# Editing a nanobody against Listeriaceae pyruvate kinase

The target, a sequence from Listeriaceae pyruvate kinase: MKKAILDQVEDGKAVFLLEPNQQTWTIPQAELPAGIHEGSSVIIQGKKITLDTKTTAENKARIAAKLEQLRNKK

The starting binder, a nanobody: QLQLVESGGGLVQAGGSMRLSCAASRNLKFYEAGWHRQAPGKQRELVAKILRGVTDYADSVKGRFTISRDNTKNTVYLQMNSLKVEDTAVYYCAAEHVFFGTEYWGQGTQVTVSS

Here is the predicted structure of the unmutated complex.
């Protein structure tokens, strides 16, 4: 069982970054389950990929907070 | 894993312009990218950073330097105008993964501004 983030979908390929070392793992885009998009956190068991809904929501909030911080500058 | 390669540095006359490029080995969509510089005898300092089109600049370069990126080329740029001798430094490209916090750095490119 491995945790990963879908880093990019480009040129018919879905590229994941595996935790903890951010090693890349690539599958064809056609094999990507519905509801999993760039920035989604997932759990991988063999070939089965399931959305980690809680972590995905936390990551979205983290990006939004970082963008707000940049816009506000202190 | 993520590789960053800077180019475009060199010698330029004060008041001149120069553009630095940083080519990334992957899309930087979830990375905060930036430029840092280190002058001789000084600590490395942030010059500019960008995340999803939102930018921030050091006060010393504001209005003179522009950071941008081209997502289709996985490249980050630093346009430097109205260059001063004090801008002389080694310029480093950096990227930080927003979710993991991991930082990646380029090798640096020398910018020398002559008076």
């Amino acid at each position: 069982m491995k945790k990963a983030i879908l880093d990019q979908v480009e040129d018919g390929k879905a590229v994941f970054l595996l935790e903890p070392n951010q090693q890349t793992w690539t599958i064809p885009q056609a094999e990507l389950p519905a509801g999993i998009h760039e920035g989604s956190s997932v759990i991988i068991q063999g070939k089965k990929i399931t959305l980690d809904t809680k972590t995905t929501a936390e990551n979205k909030a983290r990006i939004a907070a970082k963008l707000e911080q940049l816009r506000n500058k202190k | 894993q993520l590789q960053l390669v800077e180019s475009g540095g060199g010698l330029v006359q004060a008041g001149g312009s120069m553009r630095l490029s940083c080519a990334a080995s992957r899309n930087l969509k979830f990375y905060e990218a930036g430029w840092h510089r280190q002058a001789p005898g000084k600590q490395r300092e942030l010059v500019a950073k960008i995340l999803r089109g939102v930018t921030d600049y050091a006060d010393s370069v504001k209005g003179r330097f522009t950071i941008s990126r081209d997502n289709t080329k996985n490249t980050v740029y630093l346009q430097m105008n109205s260059l001063k001798v004090e801008d002389t430094a080694v310029y480093y490209c950096a990227a930080e993964h927003v979710f993991f916090g991991t930082e990646y750095w380029g090798q640096g490119t020398q910018v020398t501004v002559s008076s």

Let's look at the site. On the target's strands and loops, Ile5 and Leu17 offer hydrophobic surface among the polar Asp7, Gln8, Gln22 and Glu38. Its helical part presents Ile63, Leu67 and Leu70, flanked by basic residues. The binder's CDR1 loop meets mainly the first region, CDR2 lies along the second, and CDR3 spans both.

Every structure and binding outcome we discuss is computed, not measured. Numbering runs sequentially along each chain, without an antibody scheme. Each trial edits the best binder so far, which we call the baseline.

1. We begin in CDR3 with p.Phe100Leu, which appears neutral for predicted binding. Leucine keeps phenylalanine's contacts with target Ile5, Glu19 and Gln22 but loses Leu17. In this setting the smaller side chain seems sufficient, though with nothing gained, we keep phenylalanine.

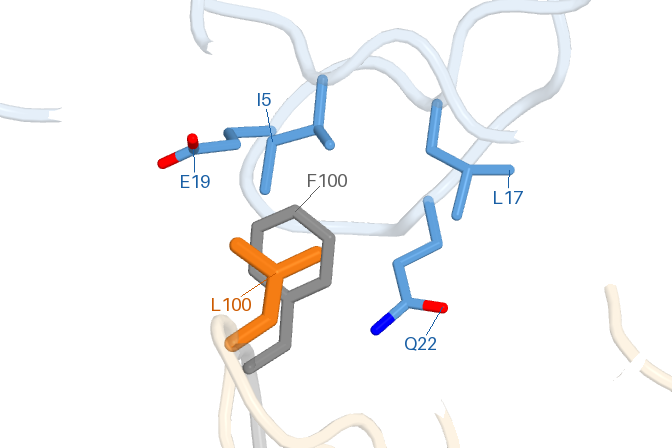
Here is p.Phe100Leu, old side chain gray and new orange, with target Ile5, Leu17, Glu19 and Gln22 in blue. Dashes in these pictures mark polar contacts in a single prediction; only those that persist from model to model count as bonds in the text.

2. With p.Leu51Phe and p.Arg52Leu in CDR2 and p.Val98Tyr in CDR3, predicted affinity goes down. Both CDR2 positions keep their helical partners, and Tyr98 adds a hydrogen bond to the backbone of target Arg62. However, binder Arg26 loses its salt bridge to target Asp7. We cannot single out one edit.

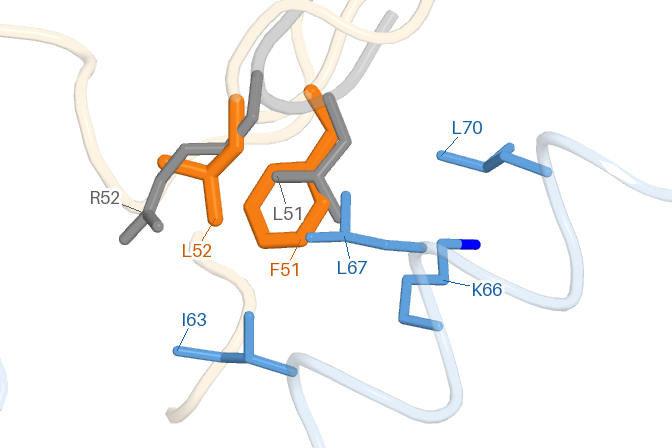
We see p.Leu51Phe and p.Arg52Leu beside target Ile63, Lys66, Leu67 and Leu70.

3. The variant with p.Lys29Arg, p.Phe99Tyr and p.Tyr104His is a weaker predicted binder than the baseline. In CDR3, Tyr99 retains the packing and His104 the hydrogen bond to target Gln22. In CDR1, arginine fails to reproduce lysine's salt bridge with target Glu38, a plausible cost that is not tested separately.

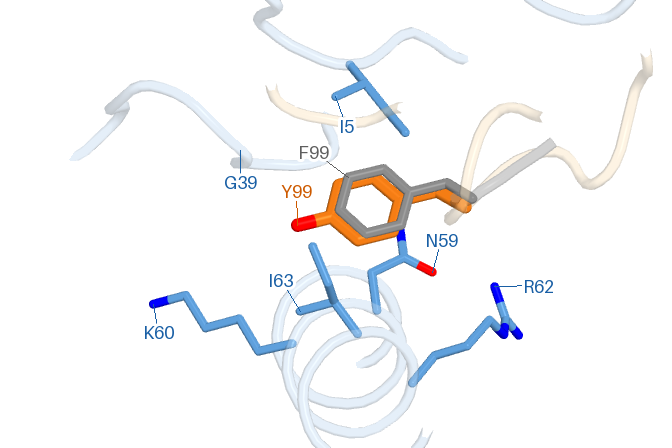
This is p.Phe99Tyr among target Ile5, Asn59, Arg62 and Ile63.

4. The computed effect of p.Glu96Asp on binding is neutral. Either acid at this CDR3 position only grazes target Lys66, which may be why shortening it matters little, even though CDR1 loses polar bonds to target Asp7 and Gln8.

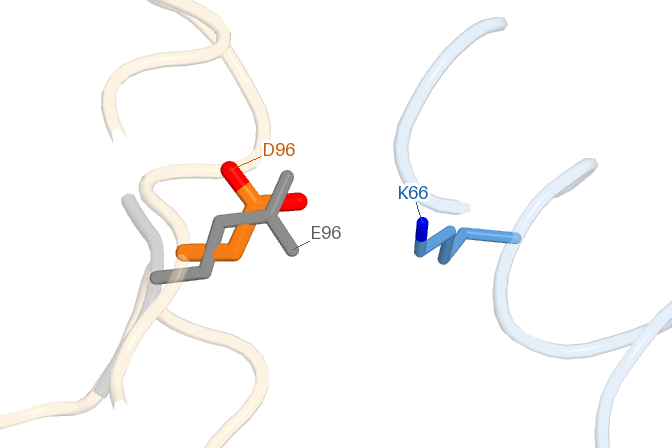
Here p.Glu96Asp appears with target Lys66.

5. We would expect p.Phe30Lys with p.Tyr31Lys, both in CDR1, to bind far more weakly than the baseline. Phe30 ordinarily rests against target Asp7, Glu38, Gly39 and Ile63, while Tyr31 brushes Asp7 and Leu17. The variant cannot be placed reliably, so its contacts are unknown. Perhaps positive charge cannot replace aromatic packing, even near acids.

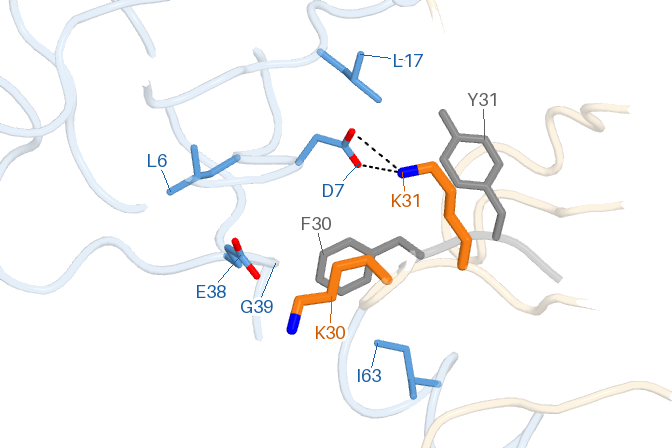
We see p.Phe30Lys and p.Tyr31Lys with target Asp7, Leu17, Glu38 and Ile63.

6. For p.Lys29Tyr with p.Phe100Trp, modelled affinity declines. Tryptophan reaches the same target residues as phenylalanine, while Tyr29 gives up the salt bridge to target Glu38 and finds no lasting partner. Suspicion again falls on that bridge, although tryptophan's bulk could contribute.

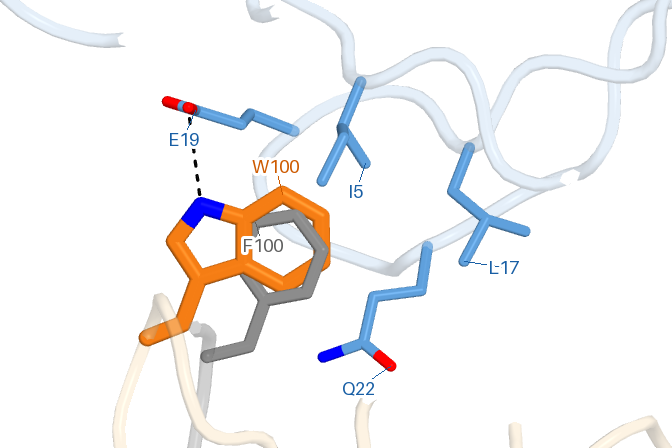
This view shows p.Phe100Trp with target Ile5, Leu17, Glu19 and Gln22.

7. In the predictions, p.Asp56Ala with p.Phe100Leu appears neutral. In CDR2, alanine loses aspartate's contact with target Lys73 and only skims Leu70, while Leu100 keeps all of phenylalanine's partners. The acid at position 56 seems dispensable.

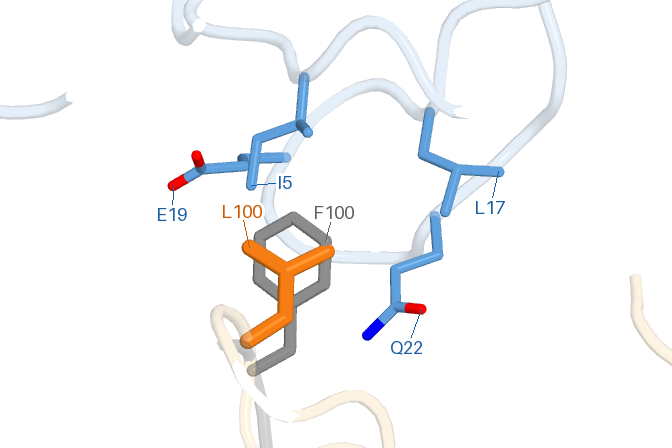
Here p.Phe100Leu sits beside target Ile5, Leu17, Glu19 and Gln22.

8. Predicted affinity goes down with p.Val54His in CDR2 and p.Thr102His in CDR3. His54 still meets target Leu67, Leu70 and Arg71, but a polar ring may suit those leucines less than valine does. His102 touches target Gln22 without threonine's hydrogen bond. Either change could be responsible.

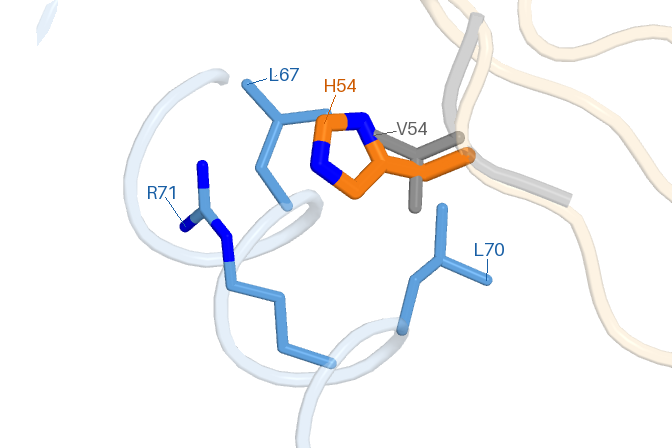
We see p.Val54His against target Leu67, Leu70 and Arg71.

9. The variant carrying p.Arg26Thr in CDR1 and p.His97Ile in CDR3 is modelled as a far weaker binder. Thr26 loses the salt bridge to target Asp7, and Ile97, like histidine, makes only glancing contact. Binder Phe100 also leaves target Leu17, and binder Thr102 loses its hydrogen bond to target Gln22, suggesting a wider disturbance of CDR3.

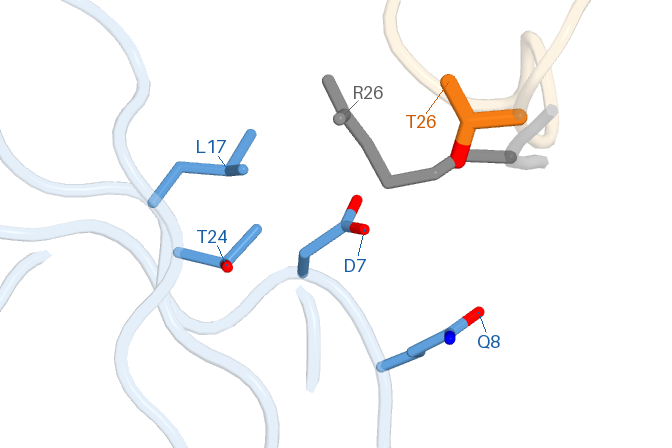
This is p.Arg26Thr near target Asp7, Gln8, Leu17 and Thr24.

10. The predicted effect of p.Asp56Thr, p.His97Tyr and p.Thr102Ser is an improvement on the baseline, until now our starting design. Where histidine hardly engages, Tyr97 lies against target Ile5, Leu17 and Gln22 and hydrogen-bonds to Asp7, which loses its bridge to binder Arg26. Thr56 shifts from target Lys73 to Leu70, and Ser102 touches target Gln22 without the hydrogen bond. Tyrosine's ring and hydroxyl plausibly suit this mixed surface, but the edits come together, and we carry all three forward.

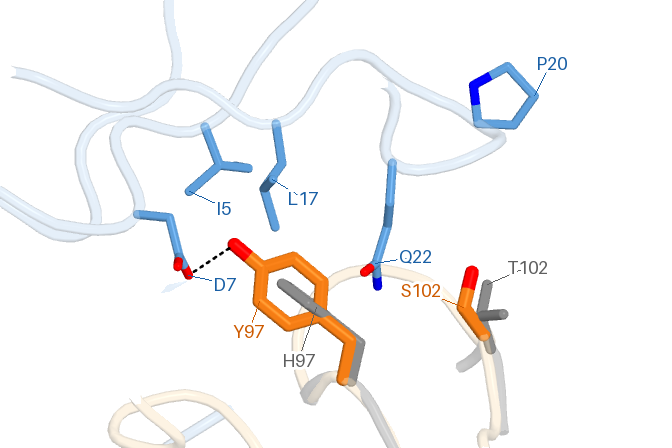
Here are p.His97Tyr and p.Thr102Ser with target Ile5, Asp7, Leu17, Pro20 and Gln22.

11. We would expect the p.Tyr31Trp variant to bind about as tightly as the new baseline. Tyrosine's hydrogen bond to target Gln22 gives way to packing against the same residue, apparently an even trade. The baseline stays.

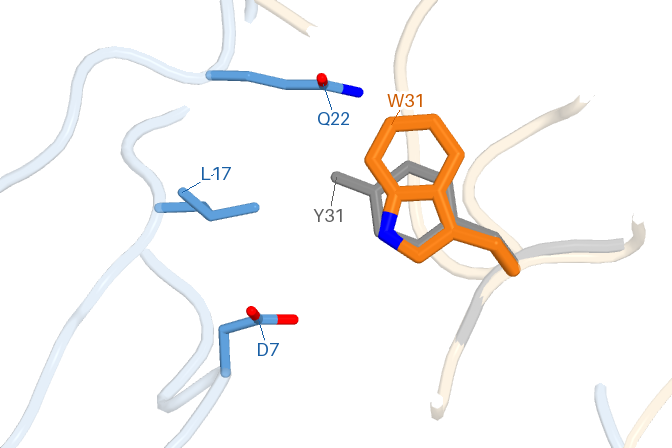
We see p.Tyr31Trp beside target Asp7, Leu17 and Gln22.

12. For p.Tyr31Trp with p.Arg52Leu, computed affinity improves. Trp31 again leans on target Gln22, while position 52 moves from target Ile63 to Leu67. Since tryptophan alone is neutral, the gain points to Leu52, at least alongside Trp31. Leucine probably suits this hydrophobic, positively bordered helix better than arginine does. Both edits join the baseline.

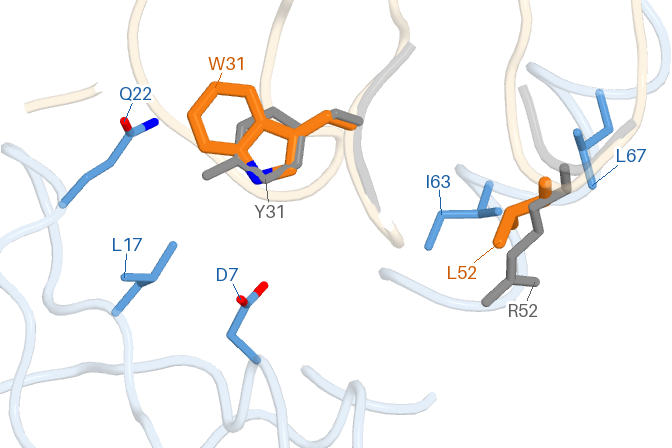
This view shows p.Tyr31Trp and p.Arg52Leu with target Gln22, Ile63 and Leu67.

13. In the modelling, p.Val98Tyr appears to compromise binding severely. Tyrosine keeps contact with target Ile63 and adds Lys66, but valine's backbone hydrogen bond to target Arg62 disappears. Binder Tyr97 and Phe100 also lose some packing, so the large ring may displace CDR3. That could also bear on trial 2.

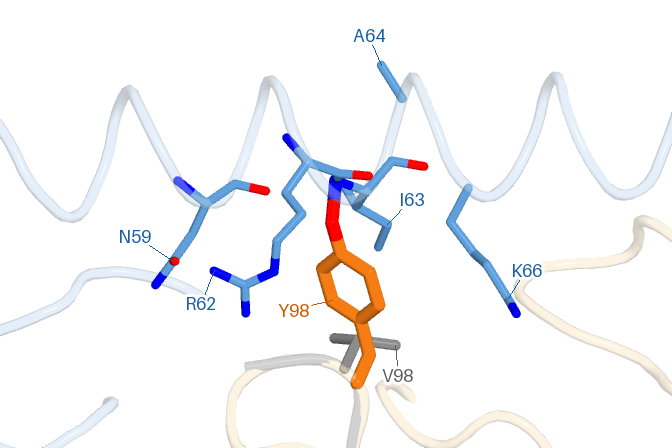
Here p.Val98Tyr faces target Arg62, Ile63 and Lys66.

14. Predicted affinity for p.Thr56Ala stays about the same. Threonine rests on target Leu70 and Lys73, which alanine scarcely reaches, so those contacts seem to contribute little. We keep threonine.

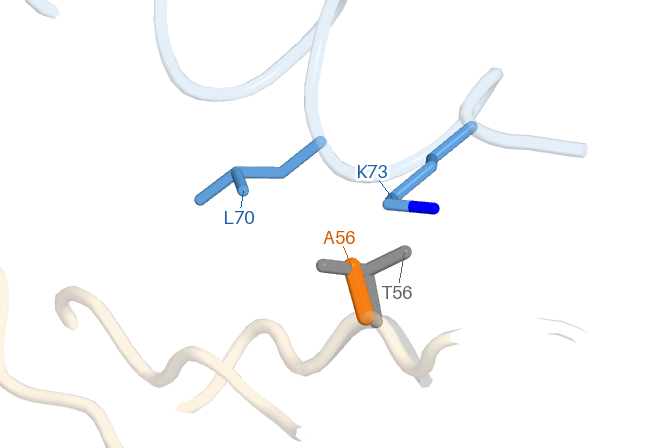
This is p.Thr56Ala with target Leu70 and Lys73.

15. The p.Tyr57Glu variant is predicted to be an equivalent binder to the baseline. Both side chains at this CDR2 position make only marginal contact with target Lys74, and the new acid forms no salt bridge. Tyrosine stays.

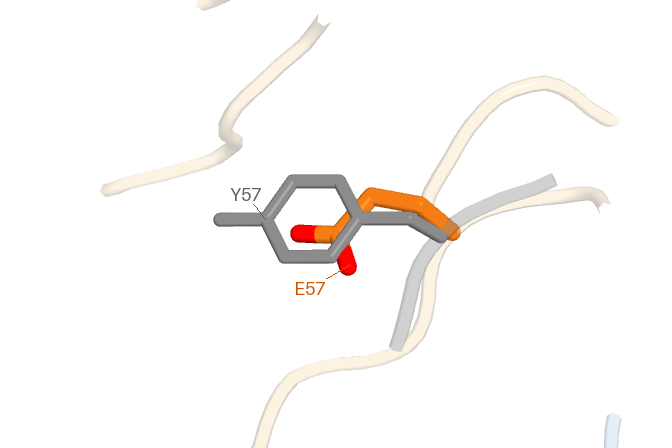
We see p.Tyr57Glu, with no target residue close enough to draw.

16. The computed effect of p.Phe100Leu, against the present baseline, is a reduction in binding. Phe100 now spans target Ile5, Leu17, Leu18, Glu19, Pro20 and Gln22, with a backbone hydrogen bond to Gln22. Leucine retains only the packing against Ile5, Glu19 and Gln22. An edit that is neutral in trial 1 thus becomes costly, probably because the ring now does more.

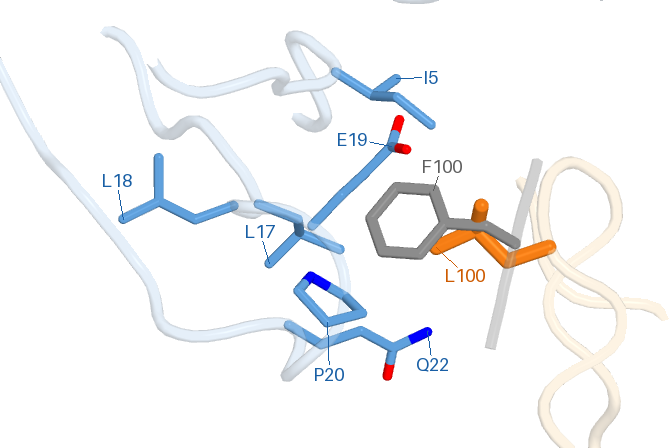
Here p.Phe100Leu lies among target Ile5, Leu17, Leu18, Glu19, Pro20 and Gln22.

17. We would expect the p.Arg26Leu variant to bind more tightly than the baseline. Arginine's hydrogen bond to the backbone of target Gln22 goes, and leucine only brushes target Leu17, Gln22 and Thr24. Those contacts don't explain the gain. CDR1 may settle better, since binder Asn27 gains a hydrogen bond to target Gln8 and binder Phe30 meets target Asp7. We carry Leu26 forward.

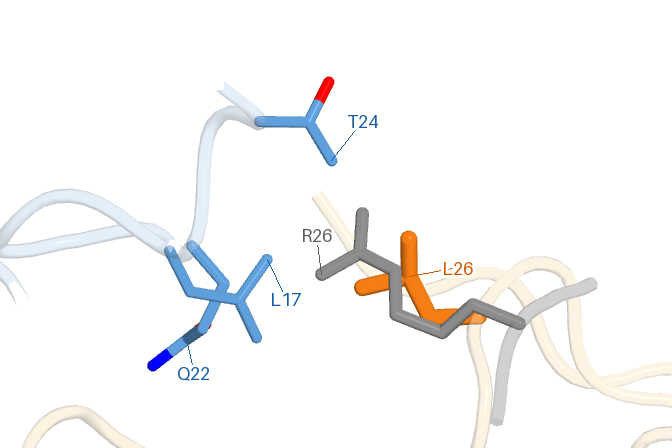
This view shows p.Arg26Leu near target Leu17, Gln22 and Thr24.

18. For p.Asn27Leu with p.Leu52Ile, predicted affinity declines. Leucine's side chain cannot replace asparagine's hydrogen bond to target Gln8 and makes no stable contact. Meanwhile, the beta-branched Ile52 meets target Ile63 instead of Leu67. Either loss could matter, and we keep neither edit.

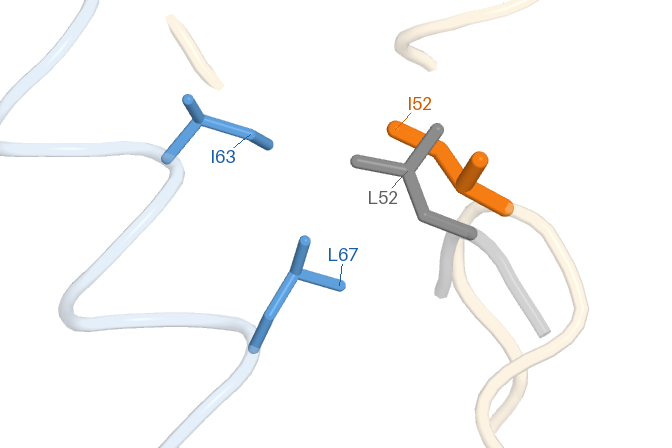
We see p.Leu52Ile with target Ile63 and Leu67.

19. By computation, p.Phe100Ile appears to compromise binding. Isoleucine holds on to target Glu19 and Pro20 but loses Ile5, Leu18 and Gln22, and binder Tyr97 loses its hydrogen bond to target Asp7. The shorter, branched side chain seems unable to span this surface, so phenylalanine stays.

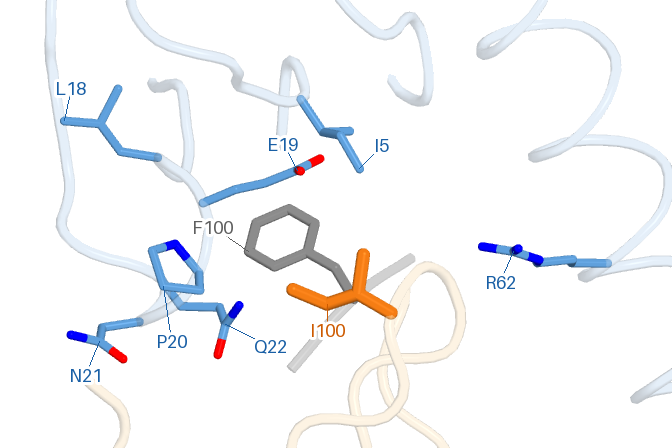
Here is p.Phe100Ile with target Ile5, Leu18, Glu19, Pro20 and Gln22.

The best design carries p.Arg26Leu, p.Tyr31Trp, p.Arg52Leu, p.Asp56Thr, p.His97Tyr and p.Thr102Ser. It is predicted to bind far better than the start, with a confidently modelled interface.

Its sequence: QLQLVESGGGLVQAGGSMRLSCAASLNLKFWEAGWHRQAPGKQRELVAKILLGVTTYADSVKGRFTISRDNTKNTVYLQMNSLKVEDTAVYYCAAEYVFFGSEYWGQGTQVTVSS

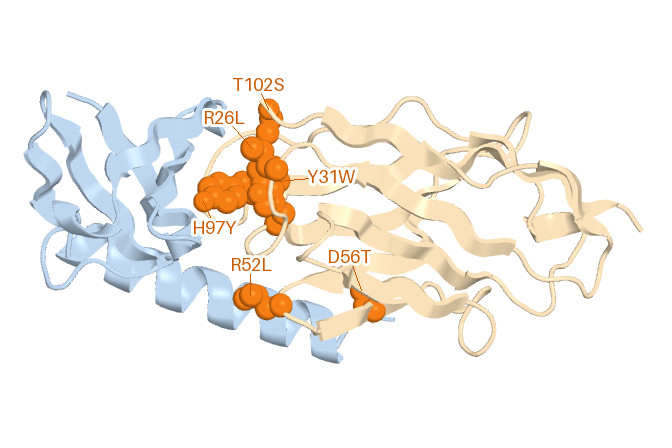
The whole complex shows the target in pale blue and the binder in pale orange, with changed side chains as orange spheres.

So what does this target want? In CDR3, the predictions favor aromatics around a compact Val98: Tyr97 covering target Ile5 and Leu17 while bonding to Asp7, Phe99 bridging target Ile5 and Ile63, and Phe100 spreading toward target Pro20 and Gln22. In CDR2, they favor aliphatic Leu51, Leu52 and Val54 along the helical surface formed by target Leu67 and Leu70. In CDR1, they favor leucine at 26, rings at 30 and 31, and polar partners: Asn27 for target Gln8, and Lys29 for target Glu38. Binder positions 56, 57 and 96 tolerate the substitutions tried.

The clearest things to avoid are tyrosine at binder position 98 and, in the improved interface, leucine or isoleucine at 100. The predictions also argue against lysines at 30 and 31 and against replacing Asn27, Lys29 or Val54, though that evidence comes only from combined edits.